Side-chain changes in a minibinder against the major tail protein

The target was the major tail protein: MASRPIDARGWIFEVRDAEATTETWLPIGLLTSWNRNESENEETADTTTNDSEGYYSQDVMQRGAIIEVEGLYAQVTSGTPDPGQAYIDNEWAYRLGADSQNEIRWRHKTQSVWVIWDATVTPGEQSGGTNDKTSWGATFTRCGKPRTAPVAGGGTT

The starting binder was: HLSEEEKEKKLQELIENFKLFMELMKDRLEILIEEYIEVSQSDPEEAKKVLKQIEQLIKMMKGSIEDFIEKFIEILQ

Computed backbone of the complex, before any changes:
């Protein structure tokens, strides 16, 4: 079943700044739509594992879950770069091999927990003629199992 | 140098993108303000991180307004 894009208003996506010495999350702003294909691929991956931990956690789980995001390209549409877009375009997307993984987290504004993925990123998928210089996008492919964390301070109580 | 029809199309696109940008920024700012209020009484260090995000967002909004004005004037010329 093909998933339809979801209106991104109310959804928060952030990328971990791996260069920062303290835990730092950069918002990925200006998103207009996103989609997730997680449960279909996870079911297939689960049937191939033998429940021994760690053996397939990176390769199989990574192929089984993706998030695609799309929105306005802040640098082009406003002249001011968005921290998350800039980090993905200028830092994360150039990392290769063992350095290619980074963390993202996401939640709806009404939820009290973050979902956290270790993931790889593919910068914008240019599939149609409607994607011009004003559009920004990225595809995140999950590595291993997702994690959760409470929203700091007040979201859990 | 653009025809009048091309100017109108570019202005329409610029205005539409600016409106959407500001709507997205407003929604994000509301979320961050609520988060700041929730954290400020229980976790001052996290409140400081949220405040930095608010400051960055305001900086982006300011830059976007300046850029919009500049591009708007450029298209009219």
């Amino acid at each position: 079943m093909a998933s339809r894009p979801i209106d991104a208003r109310g959804w928060i996506f952030e990328v971990r700044d791996a260069e920062a010495t303290t835990e730092t999350w950069l918002p990925i702003g200006l998103l207009t739509s996103w989609n997730r294909n997680e449960s279909e691929n996870e079911e297939t991956a689960d049937t191939t594992t033998n429940d021994s931990e760690g053996y397939y956690s990176q390769d199989v789980m990574q192929r089984g879950a993706i998030i695609e995001v799309e929105g306005l390209y802040a640098q082009v549409t406003s002249g001011t770069p968005d921290p998350g877009q800039a980090y993905i375009d200028n830092e994360w997307a150039y990392r290769l091999g063992a350095d290619s993984q980074n963390e993202i987290r996401w939640r709806h504004k009404t939820q009290s927990v973050w979902v956290i993925w270790d993931a790889t990123v593919t910068p914008g998928e240019q599939s149609g003629g409607t994607n011009d210089k004003t559009s920004w996008g990225a595809t995140f492919t999950r590595c291993g199992k997702p994690r959760t964390a409470p929203v700091a301070g007040g979201g859990t109580t | 140098h653009l025809s009048e029809e091309e100017k109108e199309k570019k202005l329409q696109e610029l205005i539409e993108n600016f409106k959407l940008f500001m709507e997205l920024m407003k929604d994000r700012l509301e979320i961050l303000i609520e988060e700041y209020i929730e954290v400020s009484q229980s976790d001052p260090e996290e409140a400081k991180k949220v405040l930095k995000q608010i400051e960055q967002l305001i900086k982006m909004m300011k830059g976007s307004i300046e850029d919009f004005i500049e591009k708007f004037i450029e298209i009219l010329q």

All structures and binding outcomes were computational estimates, and none was measured.

1. The first round combined L24S and E46A. Binder L24, in helix 1, had rested on target L30 and L72, and binder E46, in helix 2, on target A152. Predicted association was disfavored relative to the starting design, which remained the incumbent. The variant could not be placed reliably. Losing the leucine's hydrophobic contact was a plausible cause, but the changes were not separated.

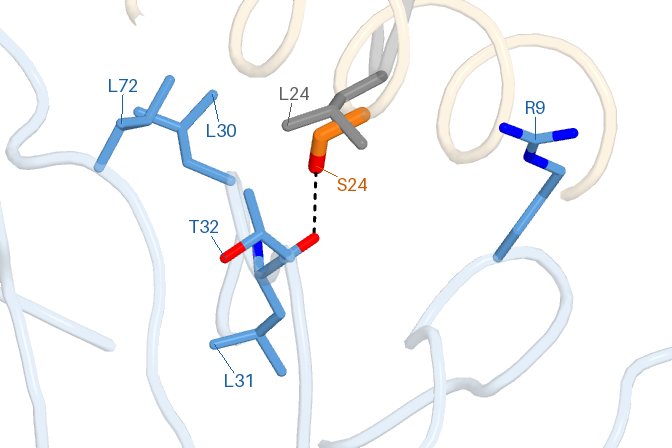
L24S near target L30 and L72, with the old side chain gray, the new one orange and target residues blue. Only one of the repeated predictions is pictured each time, with dashes for its possible hydrogen bonds; only those that persist from model to model count as bonds in the text.

2. F21L replaced a helix 1 ring that lay against target L30 and S78. The binder was predicted to bind more strongly and became the incumbent. The leucine kept target L30 and met L72 instead of S78, suggesting a better fit between the two target leucines.

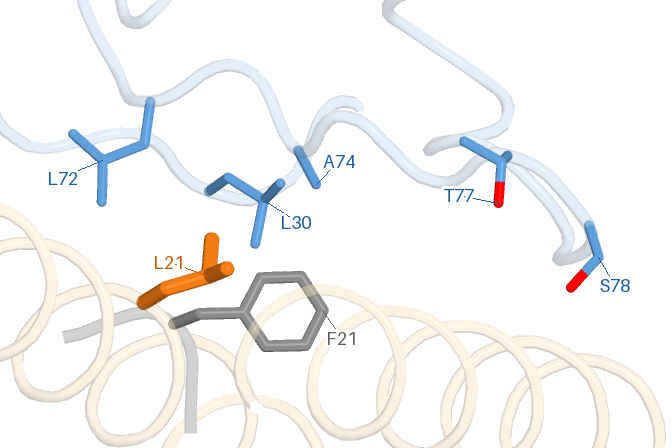
F21L near target L30, L72 and S78.

3. R28I changed a helix 1 arginine that only grazed target P27 through L30 and D82. Predicted affinity fell sharply. No reliable binding arrangement emerged, and the arginine's faint contacts did not explain so large a loss.

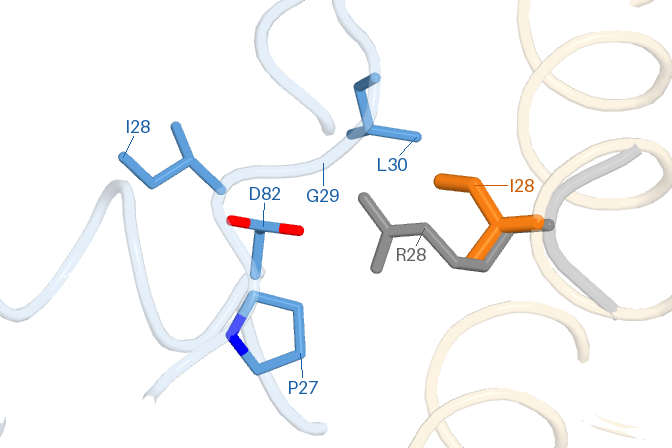
R28I, overlaid on the earlier pose, near target P27, G29 and D82.

4. Q53F altered a helix 2 glutamine that touched target P27. Modelled association was favored over the incumbent's, and the change was kept. The ring reached target W25, L26, P27 and P83, a nonpolar patch that probably suited an aromatic face better than a polar amide.

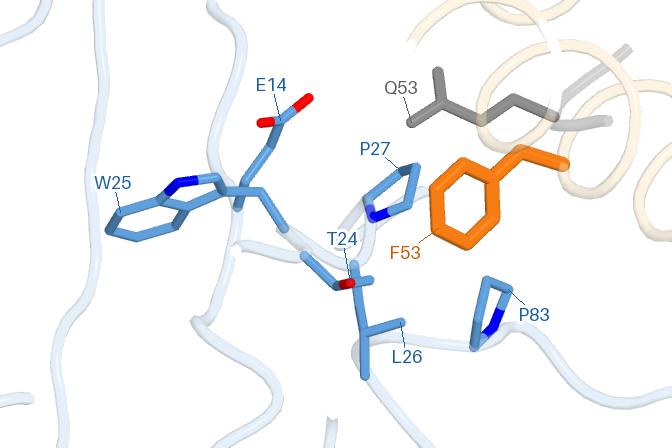
Q53F near target W25, L26, P27 and P83.

5. L20V shortened a helix 1 side chain resting on target L72. The binder was expected to bind less strongly, so leucine stayed. Valine still touched target L72, but perhaps less snugly, and its β-branched shape is less suited to a helix.

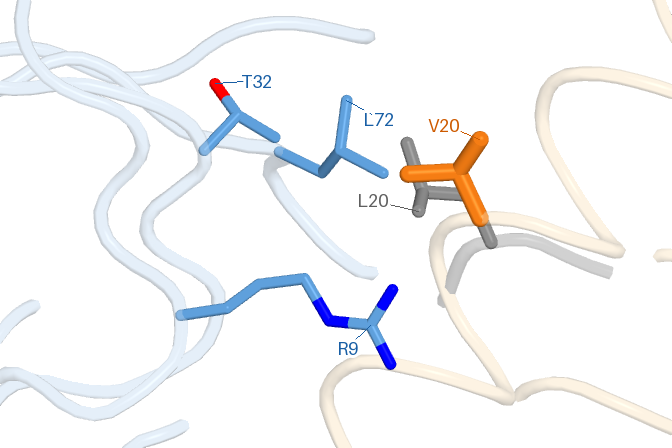
L20V near target R9, T32 and L72.

6. Q56E put a charge where a helix 2 glutamine met target T80. Computed affinity dropped steeply, and the change was discarded. Glutamate kept that contact, while binder L21 lost target A74. A carboxylate may have been costly to strip of water beside a target loop containing acidic D82.

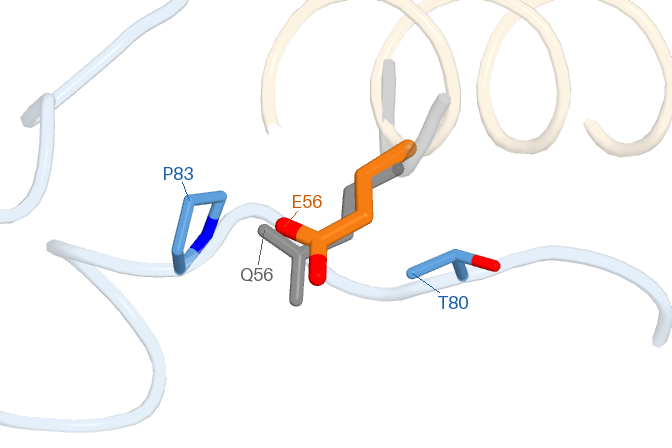
Q56E near target T80 and P83.

7. E23W replaced a helix 1 glutamate that lay along target R9 and formed a salt bridge with it. Predicted association was strongly disfavored, and the incumbent stood. Tryptophan still touched the arginine, but the salt bridge vanished, as did a neighboring one from binder D27. Packing apparently could not replace this charge pairing.

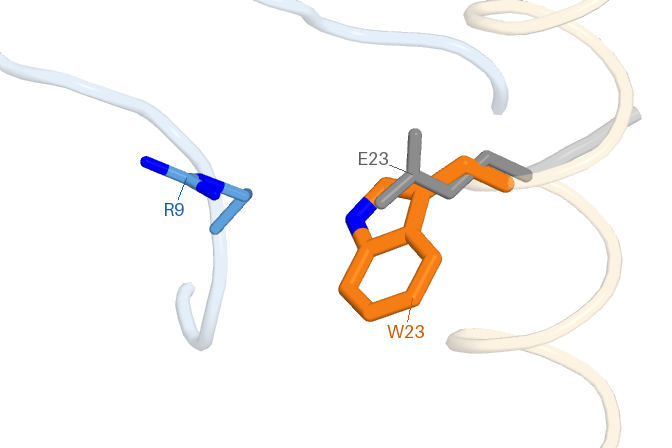
E23W beside target R9.

8. N17Y and E38R came together in helix 1. The asparagine had only brushed target L72 and T134, and the glutamate target G153 and G155. This binder was predicted to bind more strongly, and both changes were carried forward. The tyrosine lay against target L72 and T134 and hydrogen-bonded to the Y73 backbone. The arginine touched target G153 and hydrogen-bonded to the A152 backbone, although it approached the like charge of target R107. Either change, or both, could have supplied the gain.

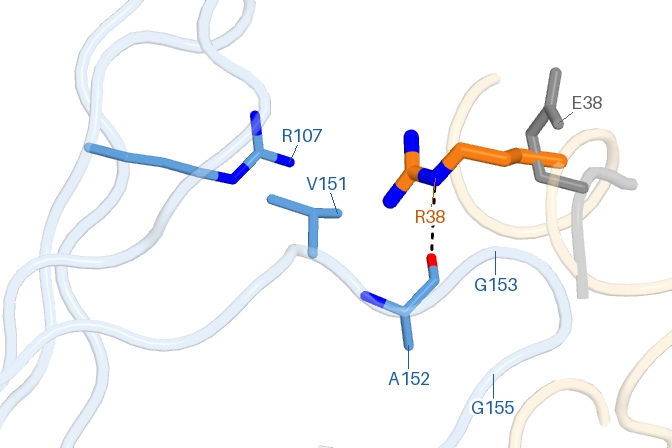
E38R near target R107, A152 and G153.

9. L24Q introduced an amide where the binder's leucine met target L30, T32 and L72. Predicted affinity was far lower, so leucine was retained. Glutamine kept target L30 and T32 but lost L72, probably because a polar group suited this hydrophobic surface poorly.

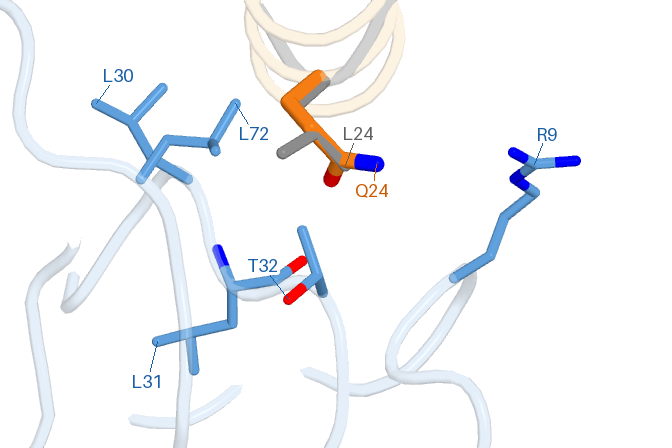
L24Q near target L30, T32 and L72.

10. L24F enlarged the same leucine, seated on target L30, T32 and L72. Modelled association was heavily disfavored relative to the incumbent. The ring touched target R9, L31, T32 and L72 but left L30, and binder Y17 lost its contact with target L72. The extra bulk seemed to disturb the neighboring packing.

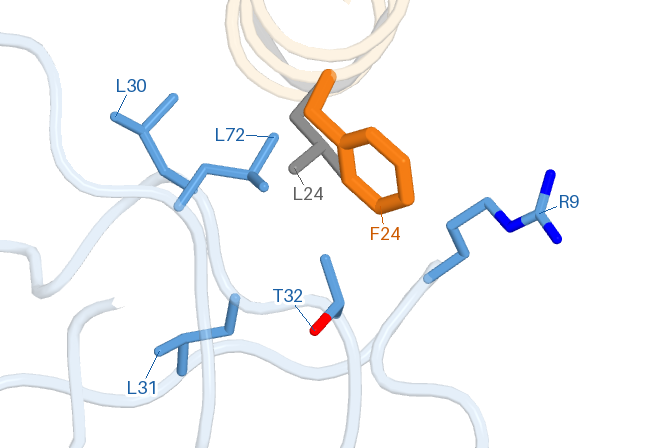
L24F near target R9, L30, L31, T32 and L72.

11. K49L removed a helix 2 lysine that hydrogen-bonded to target T22 and the backbone of target E23. The binder was expected to bind about as strongly, and the incumbent stayed. Leucine rested on target T24 instead, perhaps offsetting the lost hydrogen bonds.

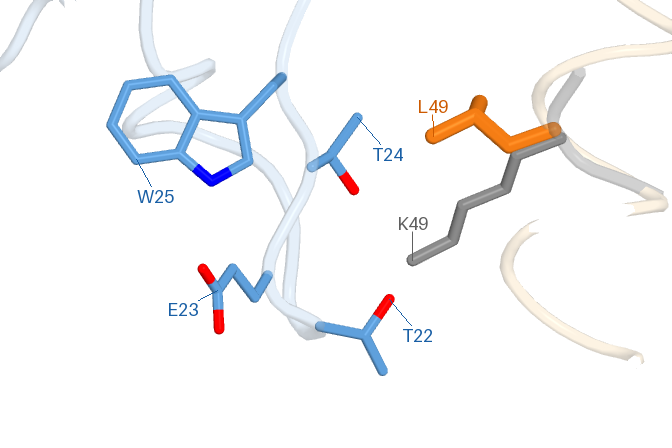
K49L near target T22, E23 and T24.

12. F53Y added a hydroxyl to the binder ring covering target L26, P27 and P83. Computed affinity went down, and phenylalanine remained. Tyrosine had the same partners, although binder R38 lost target G153. The hydroxyl may have been poorly accommodated on this nonpolar patch.

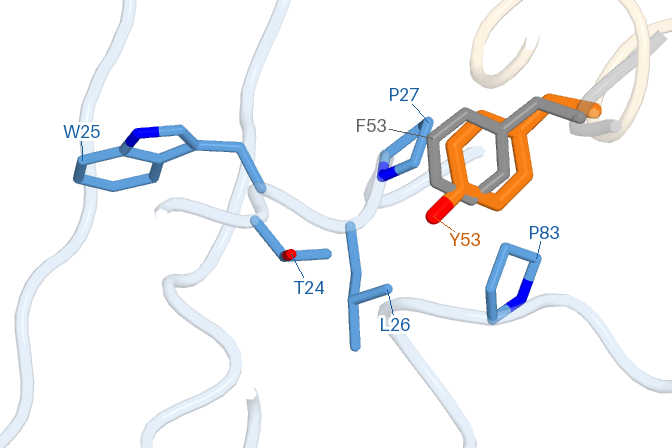
F53Y near target L26, P27 and P83.

13. D27S and F53I changed a helix 1 aspartate paired with target R9 and the ring on target L26, P27 and P83. Predicted association was disfavored, and neither was kept. Serine made no stable contact, and isoleucine reached only target P27. The missing salt bridge, the smaller packing surface or both could have been responsible.

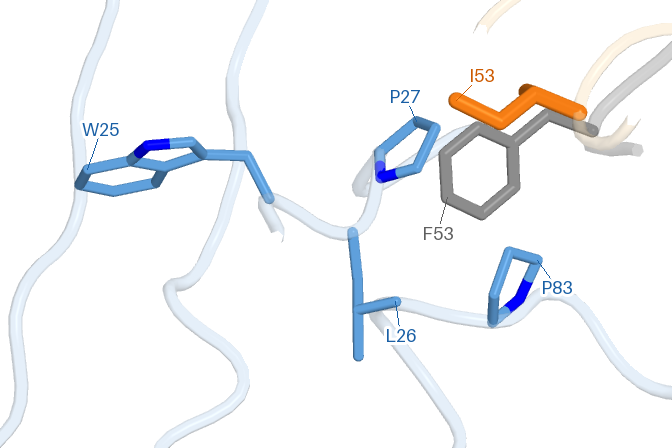
F53I near target L26, P27 and P83.

14. Y17I was paired with M60R. Binder Y17 had engaged target L72, T134 and the Y73 backbone, while binder M60, in helix 2, lay among target L30, A74, P81 and D82. The variant was predicted to bind much less strongly and was set aside. Isoleucine made no lasting contact. Arginine met target T80, P81 and D82 and hydrogen-bonded to the P81 backbone, but left L30 and A74. Both sites gave up hydrophobic contact, so neither could be blamed alone.

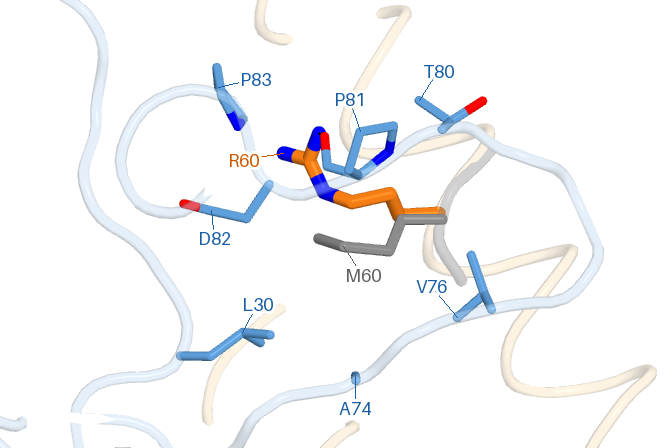
M60R near target L30, A74, T80, P81 and D82.

15. L24V trimmed the binder leucine touching target L30, T32 and L72. Predicted affinity declined, and the incumbent held. Valine kept target L30 and L72 but no longer reached T32. With the earlier replacements, this suggested that the site selected for leucine's length and shape as well as its hydrophobicity.

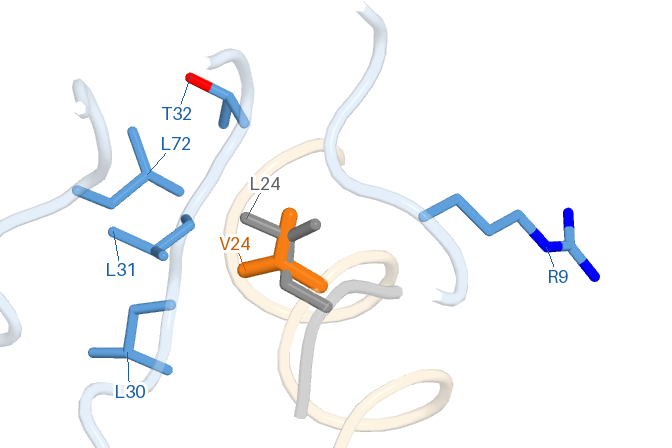
L24V near target L30, T32 and L72.

16. R28Q neutralized a binder arginine that by now rested on target P27. Modelled association was favored, and the variant became the incumbent. Glutamine only skimmed target P27 and G29. Elsewhere, binder M60 gained target T80, and binder E35 no longer sat close to the like charge of target E14. The benefit may therefore have been indirect. Since isoleucine had fared poorly here, removing the charge was unlikely to be the whole explanation.

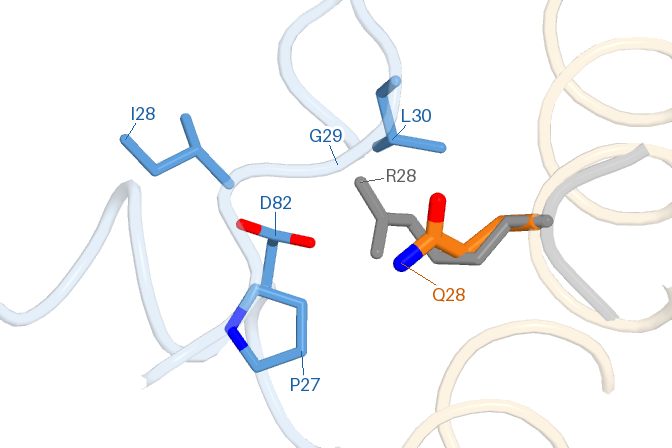
R28Q near target P27 and G29.

17. S64R lengthened a helix 2 residue that lightly touched target A74 and V76. Computed affinity plunged, and serine stayed. The variant had no dependable placement, leaving the cause uncertain, though arginine may have lacked room beside this target loop.

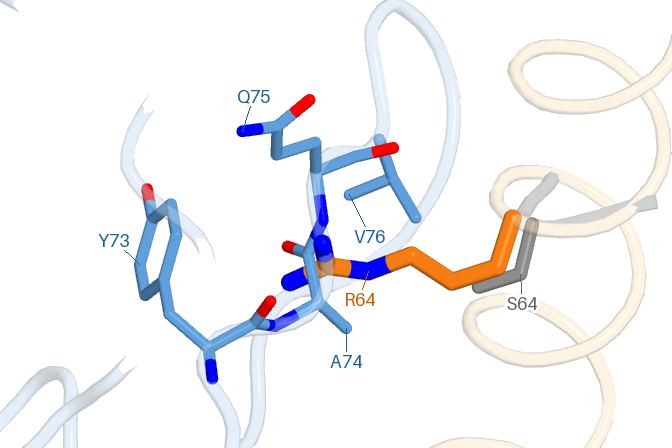
S64R, overlaid on the earlier pose, near target A74 and V76.

18. D27W replaced the binder aspartate that formed a salt bridge with target R9. The variant was predicted to bind about as strongly and was not adopted. Tryptophan lay against target R9 and G10, where packing apparently made up for the lost charge pair.

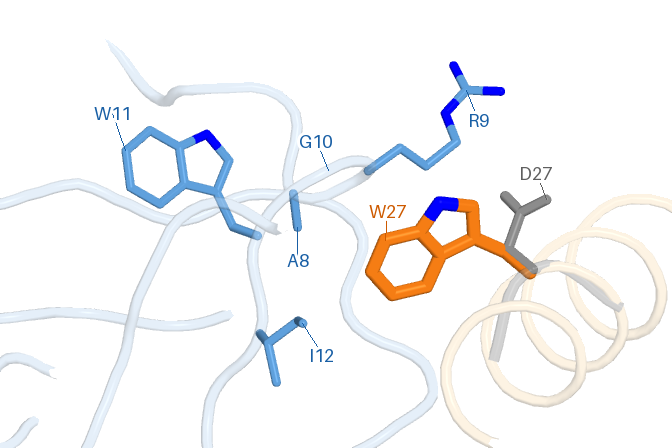
D27W near target R9 and G10.

The best design carried N17Y, F21L, R28Q, E38R and Q53F. It was predicted to bind far better than the starting binder, through a confidently modelled interface. Its sequence was: HLSEEEKEKKLQELIEYFKLLMELMKDQLEILIEEYIRVSQSDPEEAKKVLKFIEQLIKMMKGSIEDFIEKFIEILQ

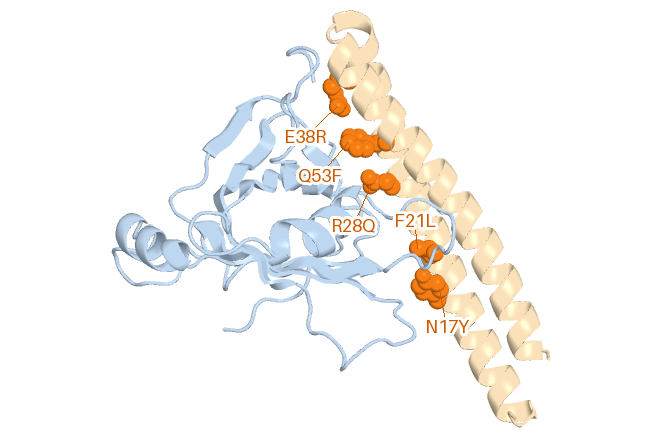
The final complex, with the target pale blue, the binder pale orange and side chains that differ from the start as orange spheres.

The predictions favored a closely fitted hydrophobic face against target L30 and L72, with leucine at binder positions 20, 21 and 24. On helix 2, they favored phenylalanine at 53 over target L26, P27 and P83. Binder Y17, R38 and M60 extended the interface, but were tested only in paired changes.

Around this core, the predictions favored glutamate at binder position 23 to pair with target R9, neutral glutamine at binder positions 28 and 56, and a small serine at 64. Binder positions 27 and 49 tolerated a trade of polar bonds for packing, without gain. The binder changes to avoid were smaller, polar or aromatic residues at 24, valine at 20, tryptophan at 23, isoleucine at 28, tyrosine at 53, glutamate at 56 and arginine at 64.